The surface this binder covered was one face of a helix, rich in alanine and threonine and acidic toward one end, together with the largely hydrophobic loop that followed it. It belonged to a DUF4128 domain-containing protein from Phyllobacteriaceae, and the sequence used may represent just one domain.

Here is the target: MPSIPEDIETALFTRAAGLAALTGLPLAWPNVSFSAPPSGRYLRVSHLPNQTQRLFINSAAHRRPGILQISVVVPLNVGASAATRIAGQVAEHFPMDLRMTSGGVSVRVTKAPDIAPAIKEDAAWIVPVSVSFEALA

And here is the starting design, a minibinder of 90 residues: SAFSKNLEALFKFMKDMPPPMLARVGWAAGLIDLKRVLRKNKKLSKKEKKEIIKYYEKKGEEFRKEAKSLSRKEVEKRLRKMAKDIKKYQ

Here is the predicted structure of the unmutated complex.
Amino acid sequence: MPSIPEDIETALFTRAAGLAALTGLPLAWPNVSFSAPPSGRYLRVSHLPNQTQRLFINSAAHRRPGILQISVVVPLNVGASAATRIAGQVAEHFPMDLRMTSGGVSVRVTKAPDIAPAIKEDAAWIVPVSVSFEALA
Amino acid sequence: SAFSKNLEALFKFMKDMPPPMLARVGWAAGLIDLKRVLRKNKKLSKKEKKEIIKYYEKKGEEFRKEAKSLSRKEVEKRLRKMAKDIKKYQ
Repeated sequence: MPSIPEDIETALFTRAAGLAALTGLPLAWPNVSFSAPPSGRYLRVSHLPNQTQRLFINSAAHRRPGILQISVVVPLNVGASAATRIAGQVAEHFPMDLRMTSGGVSVRVTKAPDIAPAIKEDAAWIVPVSVSFEALA
Repeated sequence: SAFSKNLEALFKFMKDMPPPMLARVGWAAGLIDLKRVLRKNKKLSKKEKKEIIKYYEKKGEEFRKEAKSLSRKEVEKRLRKMAKDIKKYQ
């Protein structure tokens, strides 16, 4: 039987997988080996840790907030607009009040995704997009 | 169908996804499509639709356990079969 955290992850990842068709880019999943494409363009999926919400755990329907981060990764020195456009596609894929389900778990996007300032790494230009969600289970 | 196209994109763009994860994500996507197709089906009762959904939910749990021992090609074949099965309800 899948656990509630696994069902939350399945709901989020199933929605995120649709980004492959939408953007034409591969996704790097957490703790999965990944080979960057020759273009250097891809999406990195992360599930950020939450604050402990123990007071909500013992109700009939627990409130389980969290953040799904989708980072747009592109090569350096190709201009900022490519990553900005892709980040916009990611944000539009997770509109506020979107509901995603897996098993008996319902996950809802609680606000419009936050597009963070770009991060310049040694070999990549990265734009994080943070999707806030809440699971009720 | 939209599920079939989404499956082929998933296979193409996520070559490194391990078989158990591919089974989990692929089957969950299939369940979404199944529910959409059943909602439009006028031949089946509400009770029959619920039983079909339960059947495929249970089959998905079994598939996910089996996928630990399946090759990626075997998982892809099972997901394509699900897509064909869903068409039966259109």

Every structure and outcome here was computed, so statements about binding describe predicted interface quality, untested by experiment.

At the outset, the binder's first helix rested A9 and F13 against the end of the target helix and the start of its loop. Binder M14, M17 and M21 gathered around target W29. From the second helix, V25 lay against target F13 and T14, while R24 paired with target E9. The third helix reached target P2 and E6 through R64. Each variant was made from, and compared with, the best design so far, which I will call the template. Substitutions always refer to the binder.

Let's begin with A28N, in the second helix, which was predicted to bind much more tightly than the starting design. Alanine had simply rested on target T14. Asparagine hydrogen-bonded to that threonine and to the backbone of target T101, and lay against T10 and S102. Its short amide apparently suited this polar spot, linking the target's helix to a neighbouring strand. Meanwhile, target E6 exchanged its salt bridge with binder R64 for one with R24. This variant became the template.

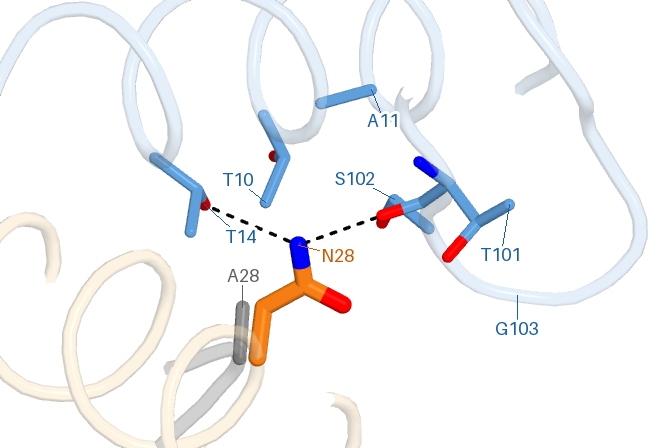
A28N near target T10, T14, T101 and S102, with the old side chain in gray, the new one in orange and target residues in blue. Throughout, dashed lines are the polar contacts of just the one model drawn; the text goes by what most predictions agree on, which may be fewer bonds.

E61R reversed a charge in the third helix and left predicted binding about where it was. The glutamate had only grazed target M1, and the arginine found no lasting partner, so there was probably little to gain or lose. The template kept E61.

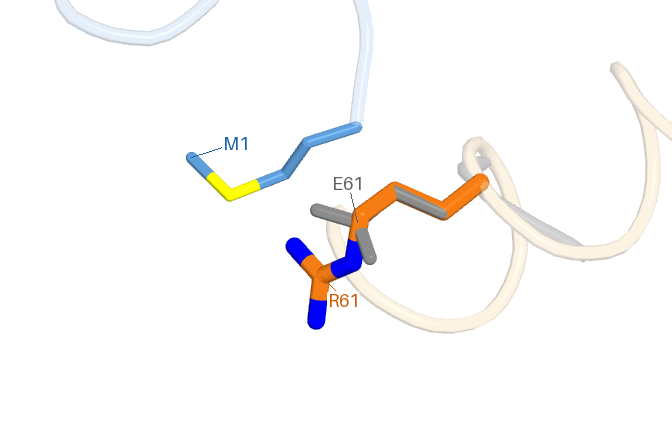
E61R beside target M1.

Next came A9S in the first helix with P18A in the following loop, and the modelled interaction got much weaker. In the template, A9 had sat against target A21 and P18 against target V32. The variant could not be placed reliably on the target, so I have no new contacts to describe. A more polar helix face or a looser loop might have been responsible, but the pair did not separate these possibilities.

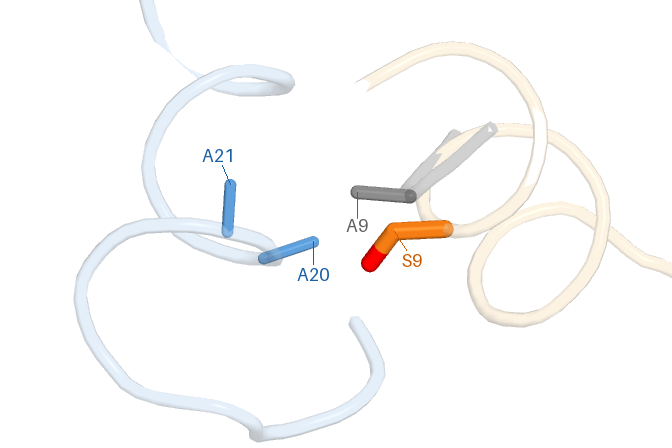
A9S with target A20 and A21.

N6F, near the start of the first helix, made a better predicted binder. Where asparagine had scarcely reached target A21, phenylalanine lay over target A17 and G18, whose small size plausibly left room for a ring. Binder A9 and M14 also gained contact with target A20. F6 joined N28 in the template.

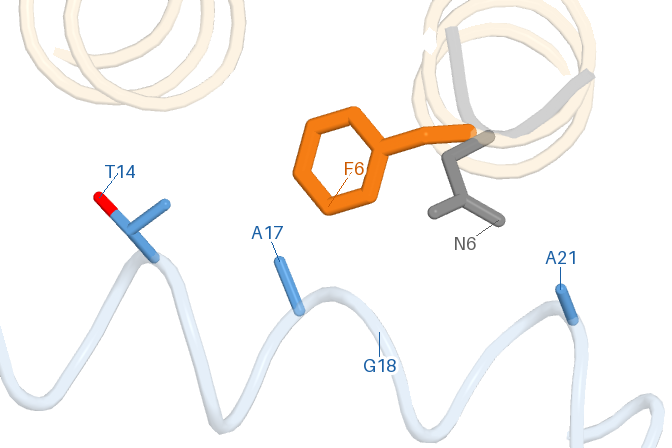
N6F alongside target A17, G18 and A21.

At the same position, F6G scored below the new template. The contacts with target A17 and G18 disappeared, and binder A9 lost target A20. Glycine offers no side chain for packing and also tends to destabilize helices, and either could have contributed.

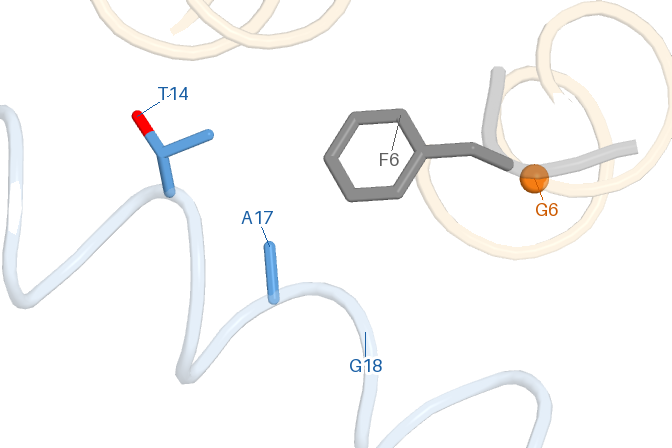
F6G opposite target T14, A17 and G18.

A variant combining A9R and R24L was predicted to bind much more weakly. Arginine at position 9 kept target A21 but lost A20. Leucine at position 24 still touched target T10, but gave up the hydrogen bond to it and the salt bridge to E9. Along the first helix, F6 lost target G18 and binder F13 lost target L25. New links from binder D16 to the target S35 backbone and from R64 to target E6 did not compensate. Crowding at one site and lost polar bonding at the other were both plausible causes.

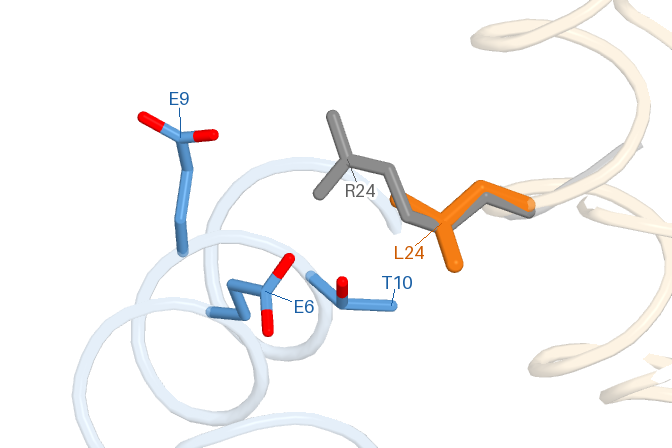
R24L among target E6, E9 and T10.

With M14Y in the loop and A29Q in the second helix, the modelled interaction was essentially unchanged. Tyrosine preserved methionine's contacts with target A17, A20, L27 and W29 and added a hydrogen bond to the A17 backbone, while glutamine settled against target T14. However, binder F6 lost target G18, and A9 lost target A20 and A21. The gains and losses may have cancelled, and neither substitution was kept.

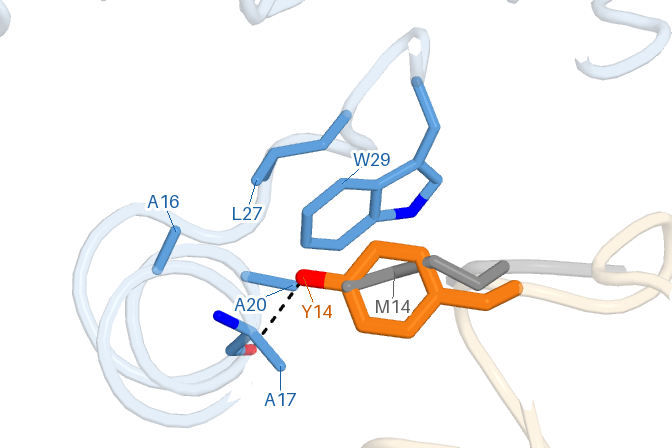
M14Y with target A17, A20, L27 and W29.

Now consider F13L with M14S, where the first helix ran into the loop. This pair was predicted to bind more tightly. Leucine retained phenylalanine's contacts with target A20, G24, L25 and P26, and its backbone formed a hydrogen bond with the backbone of target L27. Serine traded methionine's broad packing for a hydrogen bond to target W29, and binder L10 came against target A17. Smaller side chains may have let the two backbones approach more closely, although neither substitution was tested alone. Both entered the template.

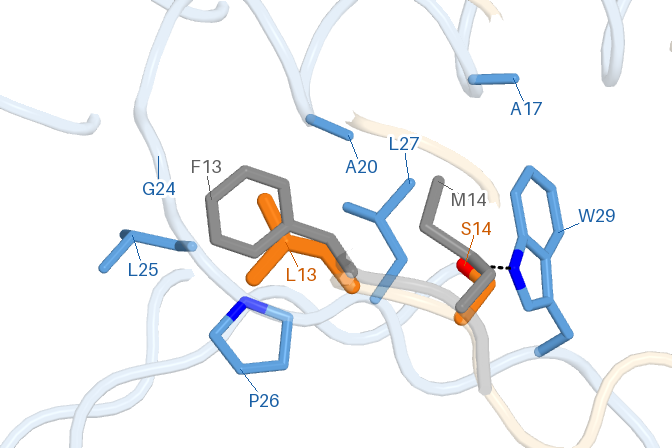
F13L and M14S near target A20, G24, L25, P26, L27 and W29.

L10R, in the first helix, was a far poorer predicted binder. Arginine still touched target A17, as leucine had, but its neighbours suffered: binder F6 lost target G18, A9 lost target A20, and L13 lost target L25. A long, charged side chain on this nonpolar patch seems to have disturbed the seating of the helix.

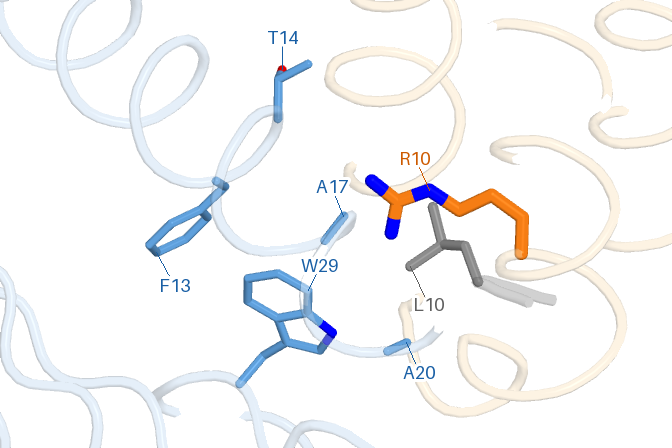
L10R facing target F13, A17, A20 and W29.

In the second helix, I32N scored about level with the template. Isoleucine had made only glancing contact with target T14 and T101, whereas asparagine hydrogen-bonded to T101. So an extra hydrogen bond at the edge of the interface brought no clear benefit, perhaps because water could serve those groups equally well. I32 stayed.

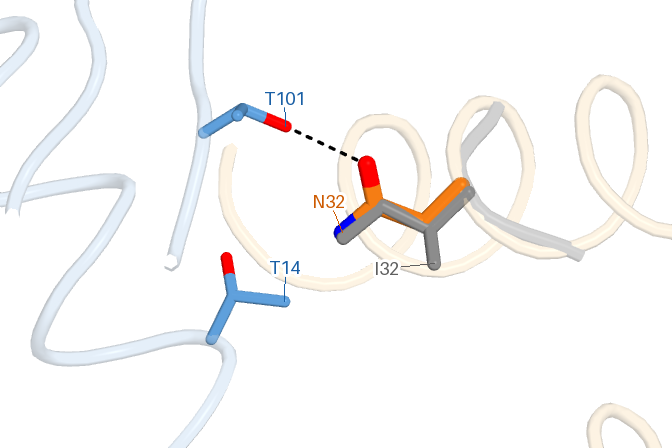
I32N next to target T14 and T101.

Back in the first helix, F6L made little difference to predicted binding. Leucine held on to target G18 but no longer packed against A17. The aromatic ring therefore looked dispensable, though the template retained it.

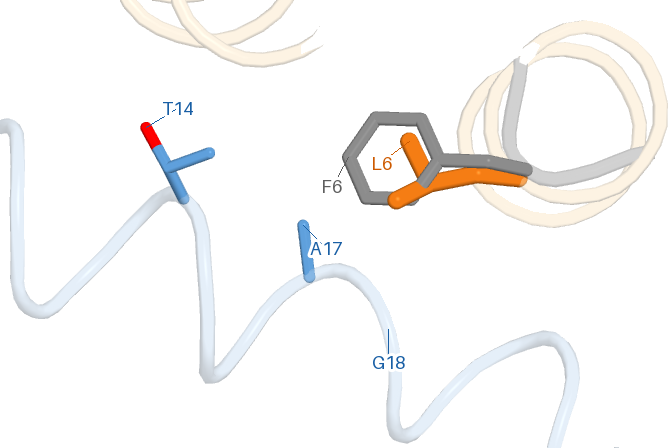
F6L with target T14, A17 and G18.

D16E in the loop and R64E in the third helix together gave a comparable predicted binder. Aspartate had skimmed target V32, S33 and F34, and the longer glutamate reached S33 and hydrogen-bonded to the S35 backbone. At position 64, contact with target P2 gave way to a negative charge near target E6. These effects could have offset each other, or both could have been small. Neither substitution was adopted.

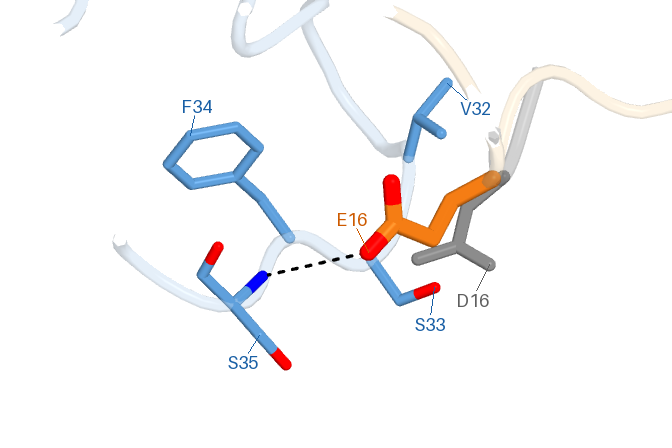
D16E along target V32, S33, F34 and S35.

When R24E and N28G were combined in the second helix, the variant scored far below the template. R24 had formed salt bridges with target E6 and E9, and N28 had hydrogen-bonded to target T14 and T101. No dependable bound arrangement emerged for their replacements. Glutamate would presumably be repelled by the acidic patch, and glycine would remove the amide's bonds while loosening the helix, but I cannot apportion the loss between them.

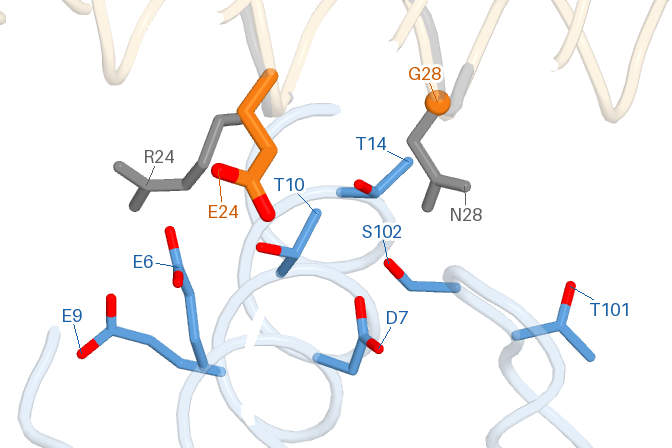
R24E and N28G laid onto the earlier design's pose, near target E6, E9, T10, T14, T101 and S102.

R64E on its own left the modelled interaction about as strong as before. Again it lost target P2 and brought a like charge near E6, and this time binder R24 also lost its salt bridge to target E9. That tolerance suggested that these charge pairings contributed little. The template was unchanged.

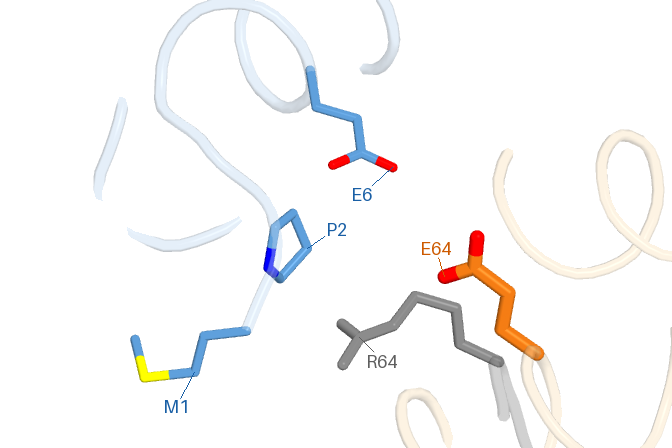
R64E beside target M1, P2 and E6.

The loop substitution D16Y was predicted to bind about as tightly as the template. Tyrosine turned a marginal contact with target S33 into packing, and binder N28 gained packing against target T14. Neither translated into an advantage, and D16 remained.

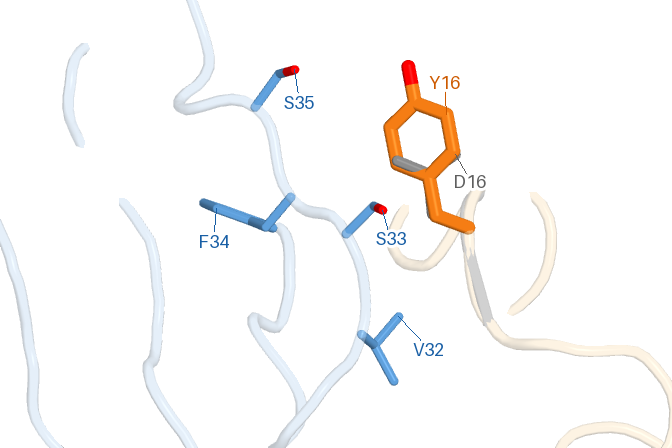
D16Y near target V32, S33, F34 and S35.

For F6A paired with R64M, predicted binding also held steady. Alanine gave up target A17 and G18 and only brushed A21, while methionine lost target P2 without finding another partner. The contacts alone did not explain why alanine was tolerated here when glycine had not been. One reading is that phenylalanine, leucine and alanine all support a helix better than asparagine or glycine do, though the second substitution and the newer template complicate the comparison. The pair was not carried forward.

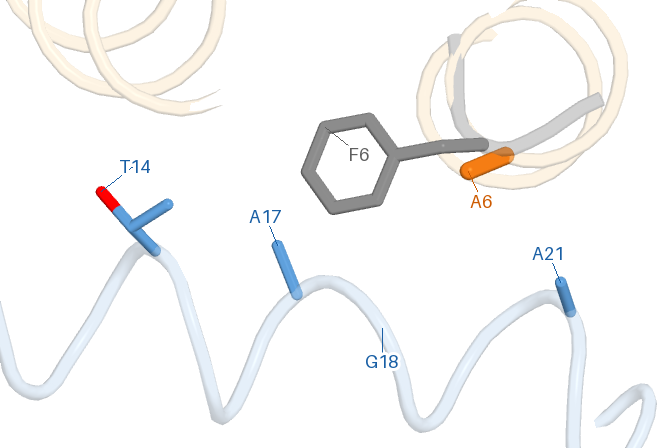
F6A opposite target A17, G18 and A21.

The modelled interaction got weaker with A9E and P18I. Glutamate kept target A21 but lost A20, and isoleucine hardly reached target V32, where proline had packed. A new salt bridge from binder R64 to target D7 did not make up the difference. Notice that every variant replacing A9 fared worse, but each carried a second substitution, so a need for alanine remained an inference.

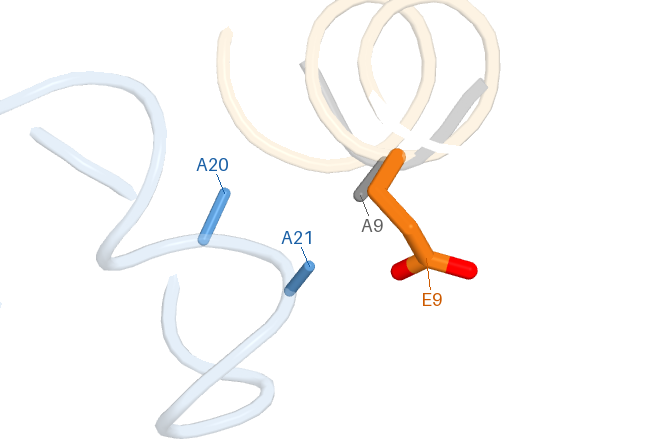
A9E next to target A20 and A21.

L10M scored much like the template. Methionine made only faint contact with target A17 and A20, where leucine had rested against A17. Set beside L10R, this suggested that staying nonpolar mattered more here than that particular contact. Leucine was retained.

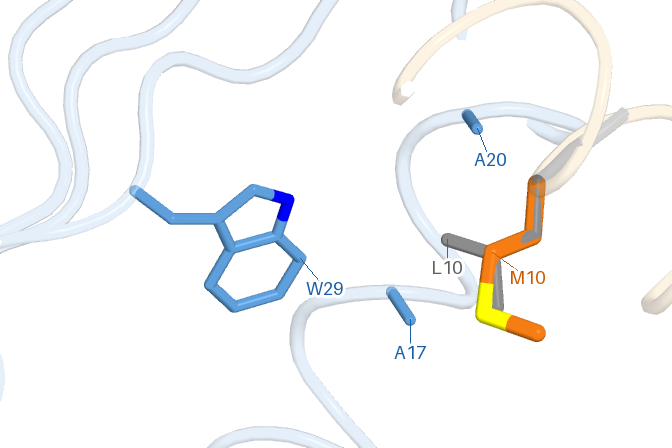
L10M among target A17, A20 and W29.

R24N, in the second helix, was neither a better nor a poorer predicted binder. Asparagine lost the salt bridges to target E6 and E9 but kept both the packing and the hydrogen bond with T10. The positive charge thus appeared optional. The bond to T10, which leucine could not make, may have mattered more, although R24L was never tested alone. R24 stayed in place.

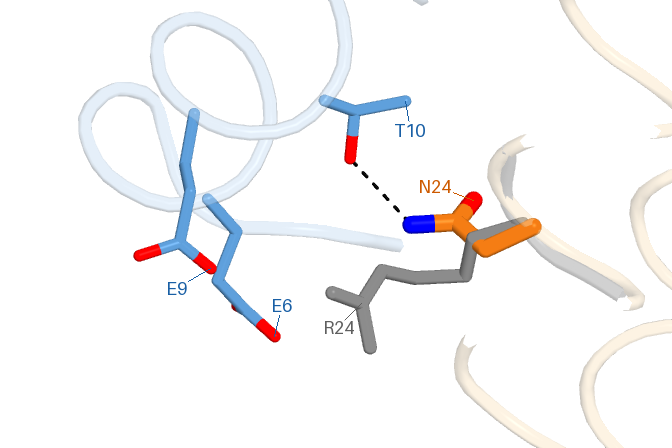
R24N with target E6, E9 and T10.

That brings us to the best design overall, which carried N6F, F13L, M14S and A28N. It was predicted to bind much more tightly than the starting design, with a confidently modelled interface.

Here is its sequence: SAFSKFLEALFKLSKDMPPPMLARVGWNAGLIDLKRVLRKNKKLSKKEKKEIIKYYEKKGEEFRKEAKSLSRKEVEKRLRKMAKDIKKYQ

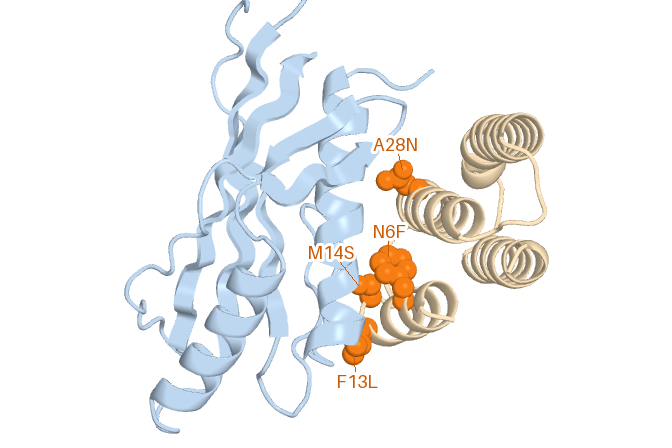
The whole final complex, with the target in pale blue, the binder in pale orange and the side chains that differ from the start as orange spheres.

So what did this target want from a binder? Most clearly, the predictions favored asparagine at binder position 28, bonding to both target T14 and the T101 backbone. They also favored leucine at 13 together with serine at 14, engaging the backbone of target L27 and the side chain of W29. Against the target's alanine-rich stretch, they favored a nonpolar first helix, with a helix-friendly residue such as phenylalanine at 6, probably alanine at 9, and leucine or methionine at 10. At 24, arginine and asparagine both served, each hydrogen-bonding to target T10. Binder M17, P18, M21 and V25 supplied hydrophobic cover over target F13, T14, W29 and V32, although their individual importance was not tested.

The predictions argued against glycine at 6 and arginine at 10. Less directly, because the evidence came from pairs, they discouraged polar or charged residues at 9, replacing P18, leucine or glutamate at 24, and glycine at 28. The substitutions tried at 16, 29, 32, 61 and 64 offered little, even when they added a contact.